# Substitutions in a minibinder against a GspH/FimT pseudopilin

The target is a GspH/FimT family pseudopilin from Pseudomonas aeruginosa.

Target sequence: MRCCSTLAAKPCPRGARSAQALKDKDWGKGLSIGVLASGSIAAPLRKHDGFRAATLTAKEKSAVEHLTFTANGTLVPPTERTFAICQNGKTDGGRVLSISQAGRIQLEPSSKAPQSCY

Starting binder sequence: HIKIVLLLFRILKNIANILSEDSGSVSKEVEEFEKNLEEAMKIIEKAGGKDIDEEAVEKAEKKFVEQLNAIKDKIAEEES

This is the structural model for those sequences.
Amino acid sequence: MRCCSTLAAKPCPRGARSAQALKDKDWGKGLSIGVLASGSIAAPLRKHDGFRAATLTAKEKSAVEHLTFTANGTLVPPTERTFAICQNGKTDGGRVLSISQAGRIQLEPSSKAPQSCY
Amino acid sequence: HIKIVLLLFRILKNIANILSEDSGSVSKEVEEFEKNLEEAMKIIEKAGGKDIDEEAVEKAEKKFVEQLNAIKDKIAEEES
Repeated sequence: MRCCSTLAAKPCPRGARSAQALKDKDWGKGLSIGVLASGSIAAPLRKHDGFRAATLTAKEKSAVEHLTFTANGTLVPPTERTFAICQNGKTDGGRVLSISQAGRIQLEPSSKAPQSCY
Repeated sequence: HIKIVLLLFRILKNIANILSEDSGSVSKEVEEFEKNLEEAMKIIEKAGGKDIDEEAVEKAEKKFVEQLNAIKDKIAEEES
């Protein structure tokens, strides 16, 4: 969604950006991007297809199916989100990706496996 | 495993798209990021797990995370 009016004297701030996992709360199975309304993204602006491998998952620790950033890239709610990327439900060889409340993306070293595939 | 890295790269690409939704200010940076990710994914897919330099893969992972954070930082700077 665009946030600017045609009469603004200066650029209006961009609105919050929300995404929702399309299937099984698995961020590897695709997502839609749009405006969050009543717990869902109504009239999504974009859809992105997921990775087509049934053995791979990218699930998030809190199991919240939405991921929302403020206009300046911080998380809403301001709570760290942690993703486990796993194959065959196994943590061995997996990856841990986190997004801090400030929106900073961190990847654990490849030697550090996820504690759970969620 | 090589497939886990491919999924990681797709997740990074998806995050970039969320951050840049309907934003012209970072569209060039996101486009270049996506192009570089797609090129890396193609190289990894072609290798099929053979002769993969794991150190080079980890360097690429770190580089892409740094690039994504740079996009985030530019968005934050322009909003302030």

Every structure and outcome here is a computer prediction, with no laboratory measurement behind it.

## Round 1: Leu7 to Phe, Val65 to Asp

In the starting design, our first template, Leu7 rests against target Phe51, Leu56, Thr57 and Ile85, and Val65 against target Ile105 and Leu107. The variant underperforms badly in silico, yielding no reliable pose. Burying a charged aspartate against hydrophobic residues is a plausible cause.

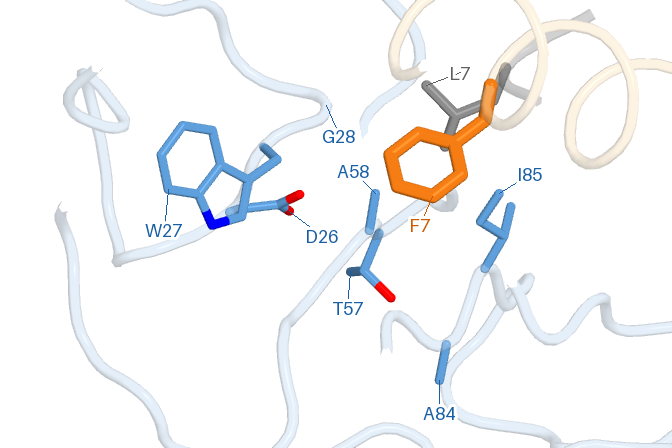
Leu7 to Phe, overlaid on the template's pose near target Thr57, Ala58 and Ile85, with the old side chain gray, the new one orange and target residues blue. Each close-up shows one of several predicted models, with close polar atoms joined by dashes; some don't hold up in repeat predictions, and the text doesn't count them.

## Round 2: Val5 to Ile, Leu7 to Phe

Val5 grazes target Arg95, while Leu7 occupies the patch around target Phe51 and Ile85. This pair performs on par with the template. Ile5 makes no lasting contact, and Phe7 keeps leucine's partners while adding target Gly28 and Ala58. Since the ring fits here, Asp65 probably caused round 1's loss.

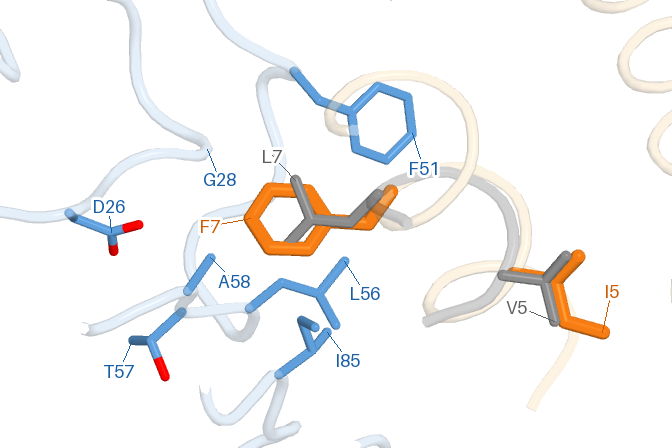
Leu7 to Phe and Val5 to Ile, with target Phe51, Leu56 and Ile85.

## Round 3: Asp22 to Gly, Lys72 to Arg

Asp22, in a loop, brushes target Arg14. Lys72 hydrogen-bonds to the backbone of target Ala102 and lies against Gly103 and Arg104. The variant outperforms the template in silico and replaces it. Gly22 has no steady partner, and Arg72 keeps the hydrogen bond despite the like charge of target Arg104 nearby. The contacts do not explain the gain, and neither substitution can be credited alone.

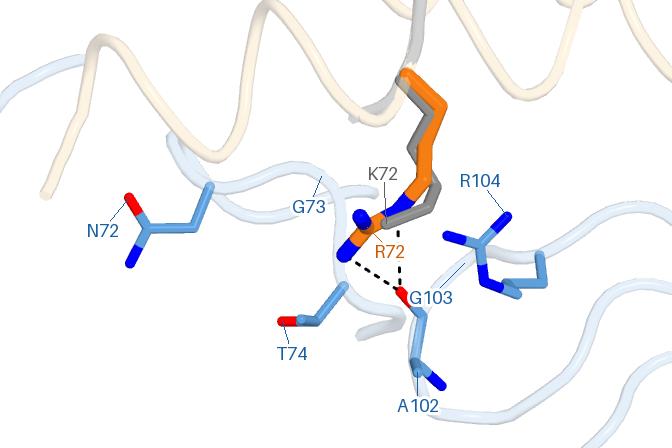
Lys72 to Arg beside target Ala102, Gly103 and Arg104.

## Round 4: Asn14 to Ser, Glu79 to Trp

Asn14 touches target Leu31, and Glu79 meets target Ala71 and Asn72. The result is a tie. Ser14 keeps Leu31 and hydrogen-bonds to target His48, but Trp79 only skims the surface, so its bulk probably buys little.

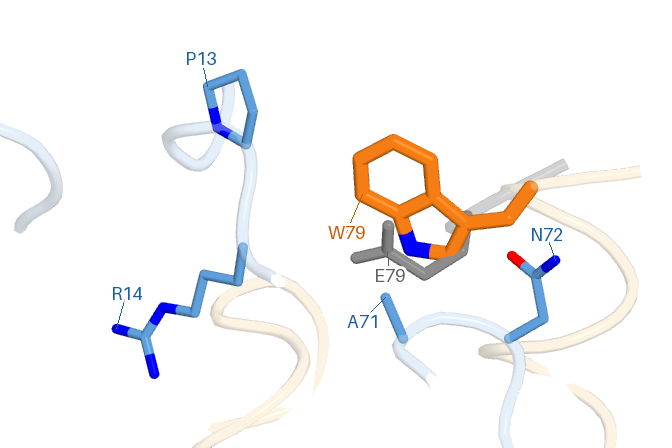
Glu79 to Trp near target Pro13 and Asn72.

## Round 5: Ile15 to Phe, Glu21 to Pro

Ile15 contacts target Ile105, while Glu21 touches target Ile33 and forms a salt bridge with Arg46. Performance holds level. Phe15 reaches further, adding target Leu67, Phe83, Leu97 and Ile99, whereas Pro21 gives up the bridge and leans on target Arg17. A gain and a loss may be cancelling.

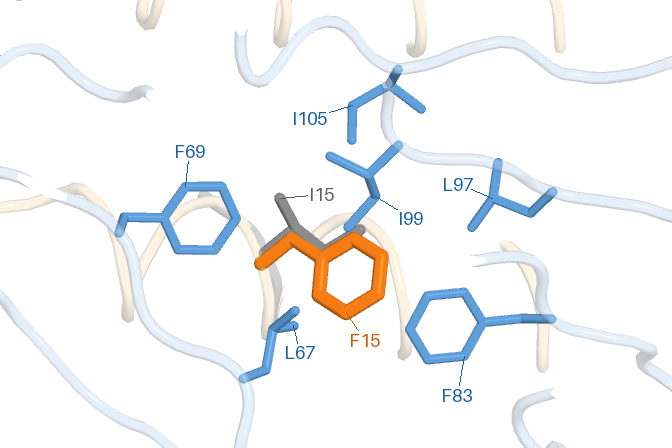
Ile15 to Phe among target Leu67, Phe83, Ile99 and Ile105.

## Round 6: Leu19 to Ile, Glu21 to Asp

Leu19 sits on target Phe69 and makes a backbone hydrogen bond to Arg17; Glu21 pairs with target Arg46. The variant matches the template. Ile19 keeps Phe69 while its backbone bond moves to target Arg14, and Asp21 pairs with both target Arg17 and Arg46. Both substitutions conserve the chemistry, which likely explains the tie.

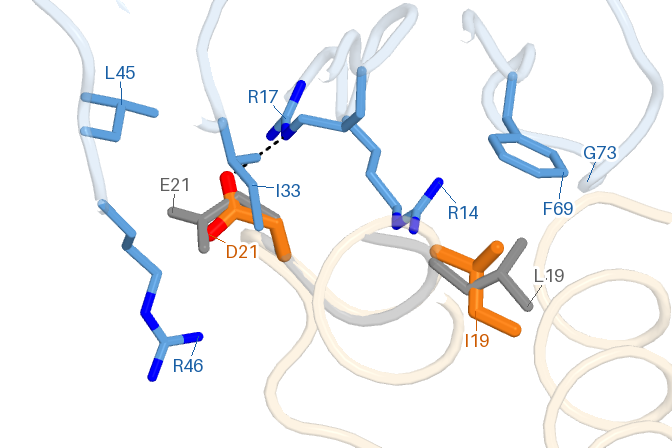
Glu21 to Asp and Leu19 to Ile, with target Arg17, Arg46 and Phe69.

## Round 7: Asn14 to Asp, Leu68 to Ile

Asn14 lies against target Leu31, and Leu68 against target Ile105. Little changes in silico. Both contacts survive, and Asp14 adds a hydrogen bond to target His48. Position 14 seems to accept various small polar residues.

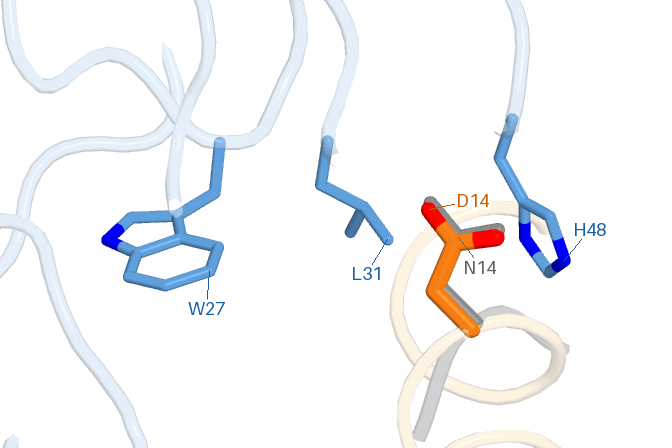
Asn14 to Asp beside target Leu31 and His48.

## Round 8: His1 to Gln, Leu19 to Gly

His1 touches target Gly93, and Leu19 covers target Phe69. Again the variant draws level. Gln1 barely reaches target Gln87 and Gly19 loses its contacts, suggesting that Leu19 matters less than its packing implies.

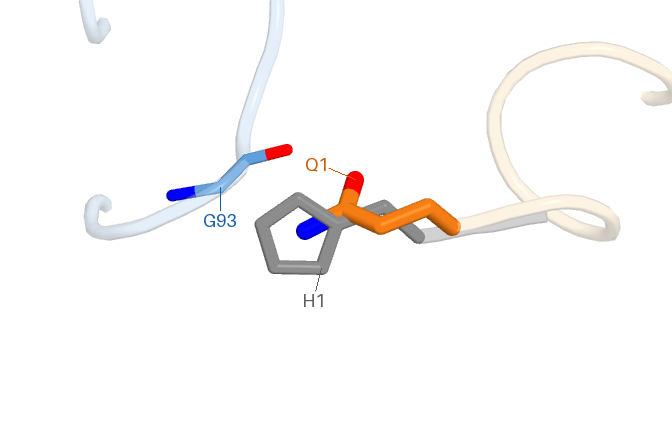
His1 to Gln near target Gly93.

## Round 9: His1 to Phe, Glu79 to Gly

These residues lie at opposite ends of the binder, His1 on target Gly93 and Glu79 on target Ala71 and Asn72. The pair underperforms in silico. Both replacements only graze the target. Glycine may also loosen the third helix, though either substitution could be responsible.

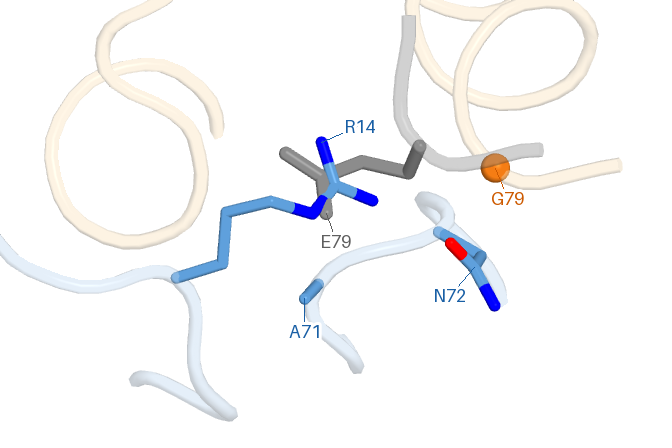
Glu79 to Gly near target Arg14, Ala71 and Asn72.

## Round 10: Ile15 to Thr, Asn69 to Ser

Ile15 and Asn69 both press on target Ile105, and Asn69 also hydrogen-bonds to its backbone. In silico the variant underperforms by a wide margin, with no trustworthy pose. Threonine brings a hydroxyl into hydrophobic surroundings, and serine may be too short for the hydrogen bond; their effects cannot be separated.

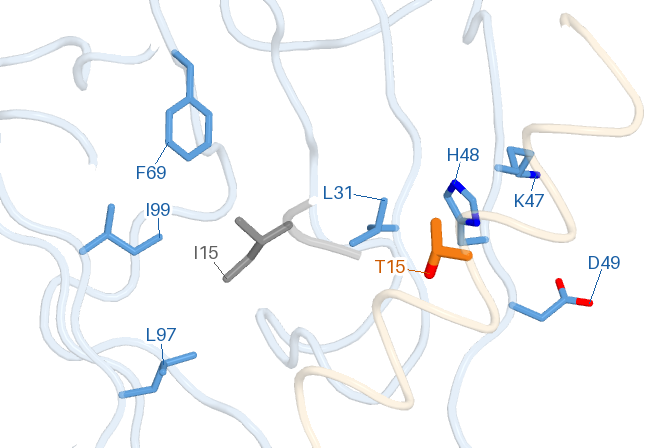
Ile15 to Thr, overlaid on the template's pose near target Phe69, Leu97 and Ile99.

## Round 11: His1 to Leu, Arg72 to Thr

His1 contacts target Gly93, and Arg72 bonds to the backbone of target Ala102. This variant underperforms severely in silico. Leu1 just brushes target Arg95, while Thr72 loses the hydrogen bond and hardly touches the loop. Threonine's short reach is a likely cause, though Leu1 may contribute.

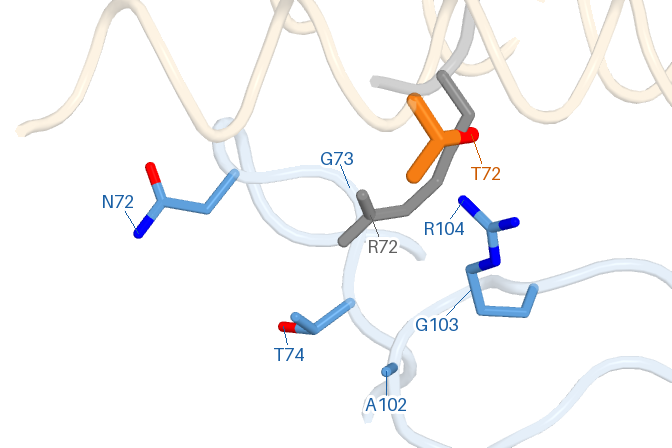
Arg72 to Thr near target Gly73, Ala102 and Gly103.

## Round 12: Ile15 to Val, Glu58 to Leu

Ile15 meets target Ile105, and Glu58 hydrogen-bonds to target Ser110. The outcome is essentially unchanged. Val15 keeps its contact, and Leu58 rests on Ser110 without bonding, so those bonds look dispensable. Valine is about threonine's size, which points to polarity or Ser69 as round 10's problem.

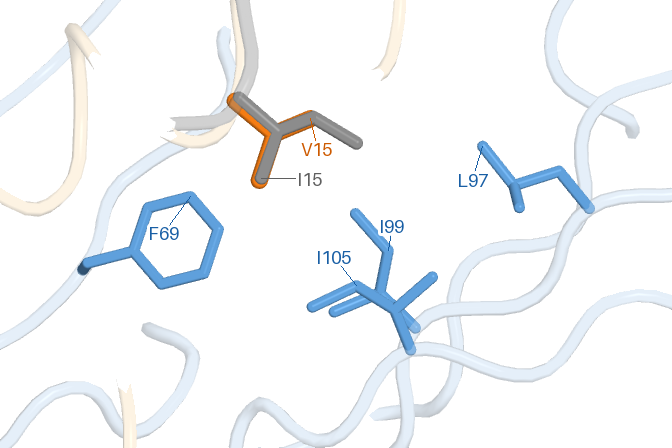
Ile15 to Val beside target Leu97, Ile99 and Ile105.

## Round 13: Glu61 to Asp, Glu79 to Arg

Glu61 forms a salt bridge with target Arg95 and touches Leu107; Glu79 lies on target Ala71 and Asn72. Neither design comes out ahead. Asp61 preserves both interactions, and Arg79 hydrogen-bonds to target Asn72 while approaching the positive Arg14. Position 79 apparently tolerates either charge.

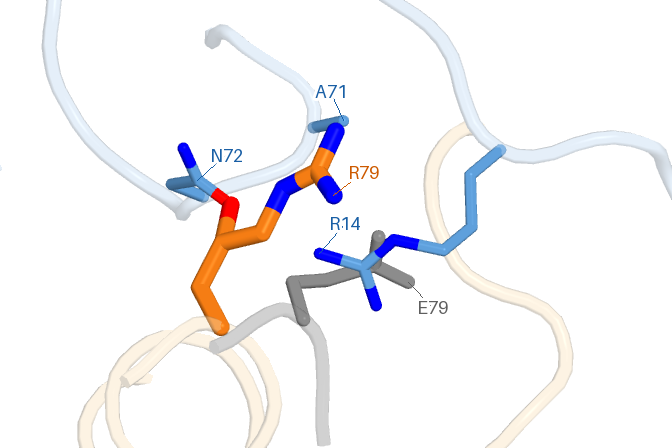
Glu79 to Arg near target Arg14 and Asn72.

## Round 14: His1 to Ser, Ser80 to Gln

His1 rests on target Gly93, and Ser80 scarcely touches target Asn72. Outperforming the template in silico, this variant takes its place. Ser1 hydrogen-bonds to target Gln87, a bond that Gln, Phe and Leu did not make. That may explain the gain, although Gln80, which has no steady contact, could also help.

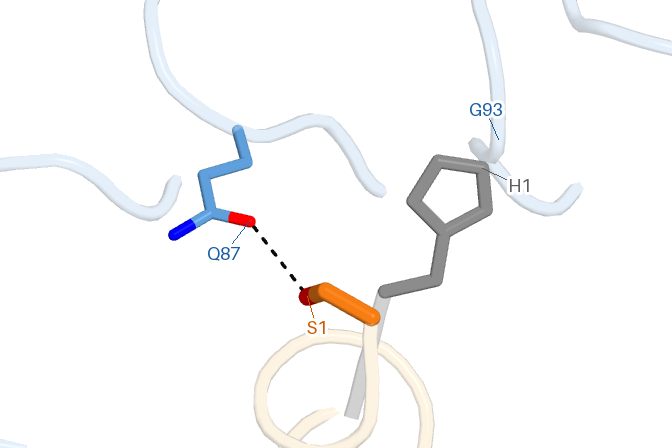
His1 to Ser with target Gln87 and Gly93.

## Round 15: Val5 to Ser, Leu6 to Ile

Val5 skims target Arg95, and Leu6 leans on target Phe51. The variant keeps pace with the template. Neither new residue holds a contact, so both positions are probably peripheral.

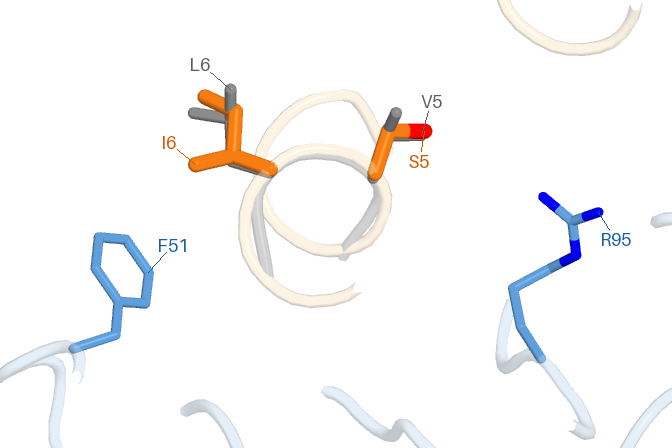
Leu6 to Ile and Val5 to Ser, with target Phe51 and Arg95.

## Round 16: Arg10 to Gln, Arg72 to Leu

Arg10 lies against target Phe51, and Arg72 bonds to the backbone of target Ala102. The pair heavily underperforms in silico. Gln10 retains Phe51, while Leu72 touches target Gly73 and Gly103 but cannot donate a side-chain hydrogen bond. Together with round 11, this implicates the lost bond, though position 72 never changes alone.

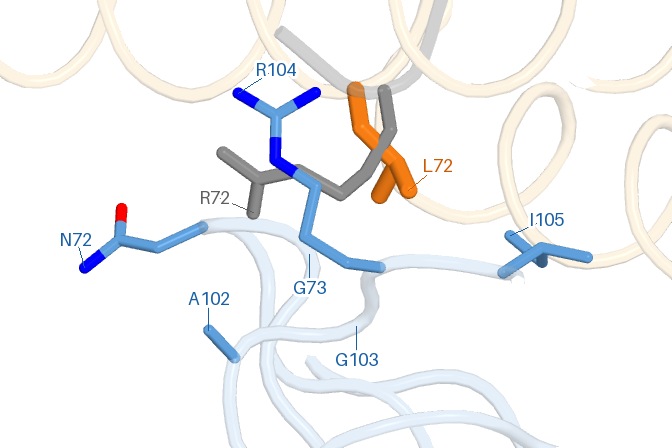
Arg72 to Leu near target Gly73, Ala102 and Gly103.

## The final design

The best design is the round 14 template, carrying His1 to Ser, Asp22 to Gly, Lys72 to Arg and Ser80 to Gln. It outperforms the start in silico, with a confidently predicted interface.

Final binder sequence: SIKIVLLLFRILKNIANILSEGSGSVSKEVEEFEKNLEEAMKIIEKAGGKDIDEEAVEKAEKKFVEQLNAIRDKIAEEEQ

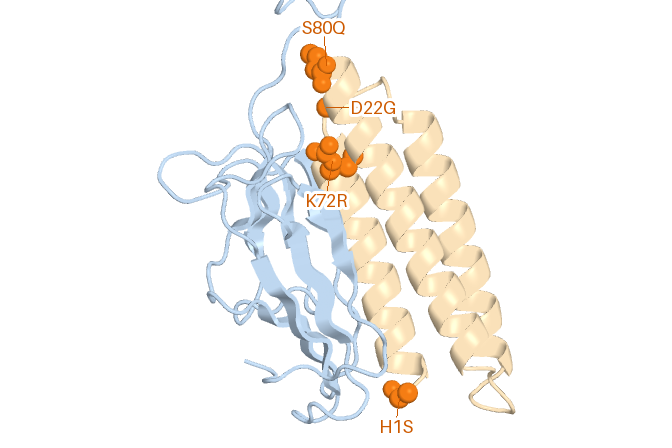
The final complex, with the target pale blue, the binder pale orange and side chains that differ from the start as orange spheres.

## What this target wants

The predictions favor a hydrophobic face on the first helix, where binder Ile4, Leu7, Leu8, Ile11, Leu12, Ile15 and Ile18 cover a surface that includes target Phe51, Ile85, Leu97, Ile105 and Phe69. Positions 7 and 15 accept phenylalanine without a clear gain. On the third helix, binder Val65 and Leu68 add nonpolar contact with target Ile105.

Among polar contacts, the predictions favor a long hydrogen-bond donor at binder position 72, arginine or lysine, reaching the backbone of target Ala102. They also support keeping binder Asn69 and placing serine at position 1. Acidic residues at 21 and 61 complement target Arg46 and Arg95, though neither is shown to be essential. Binder positions 5, 6, 14, 19 and 58 appear permissive.

On this paired evidence, avoid aspartate at 65, threonine or leucine at 72, Thr15 combined with Ser69, and Phe1 combined with Gly79.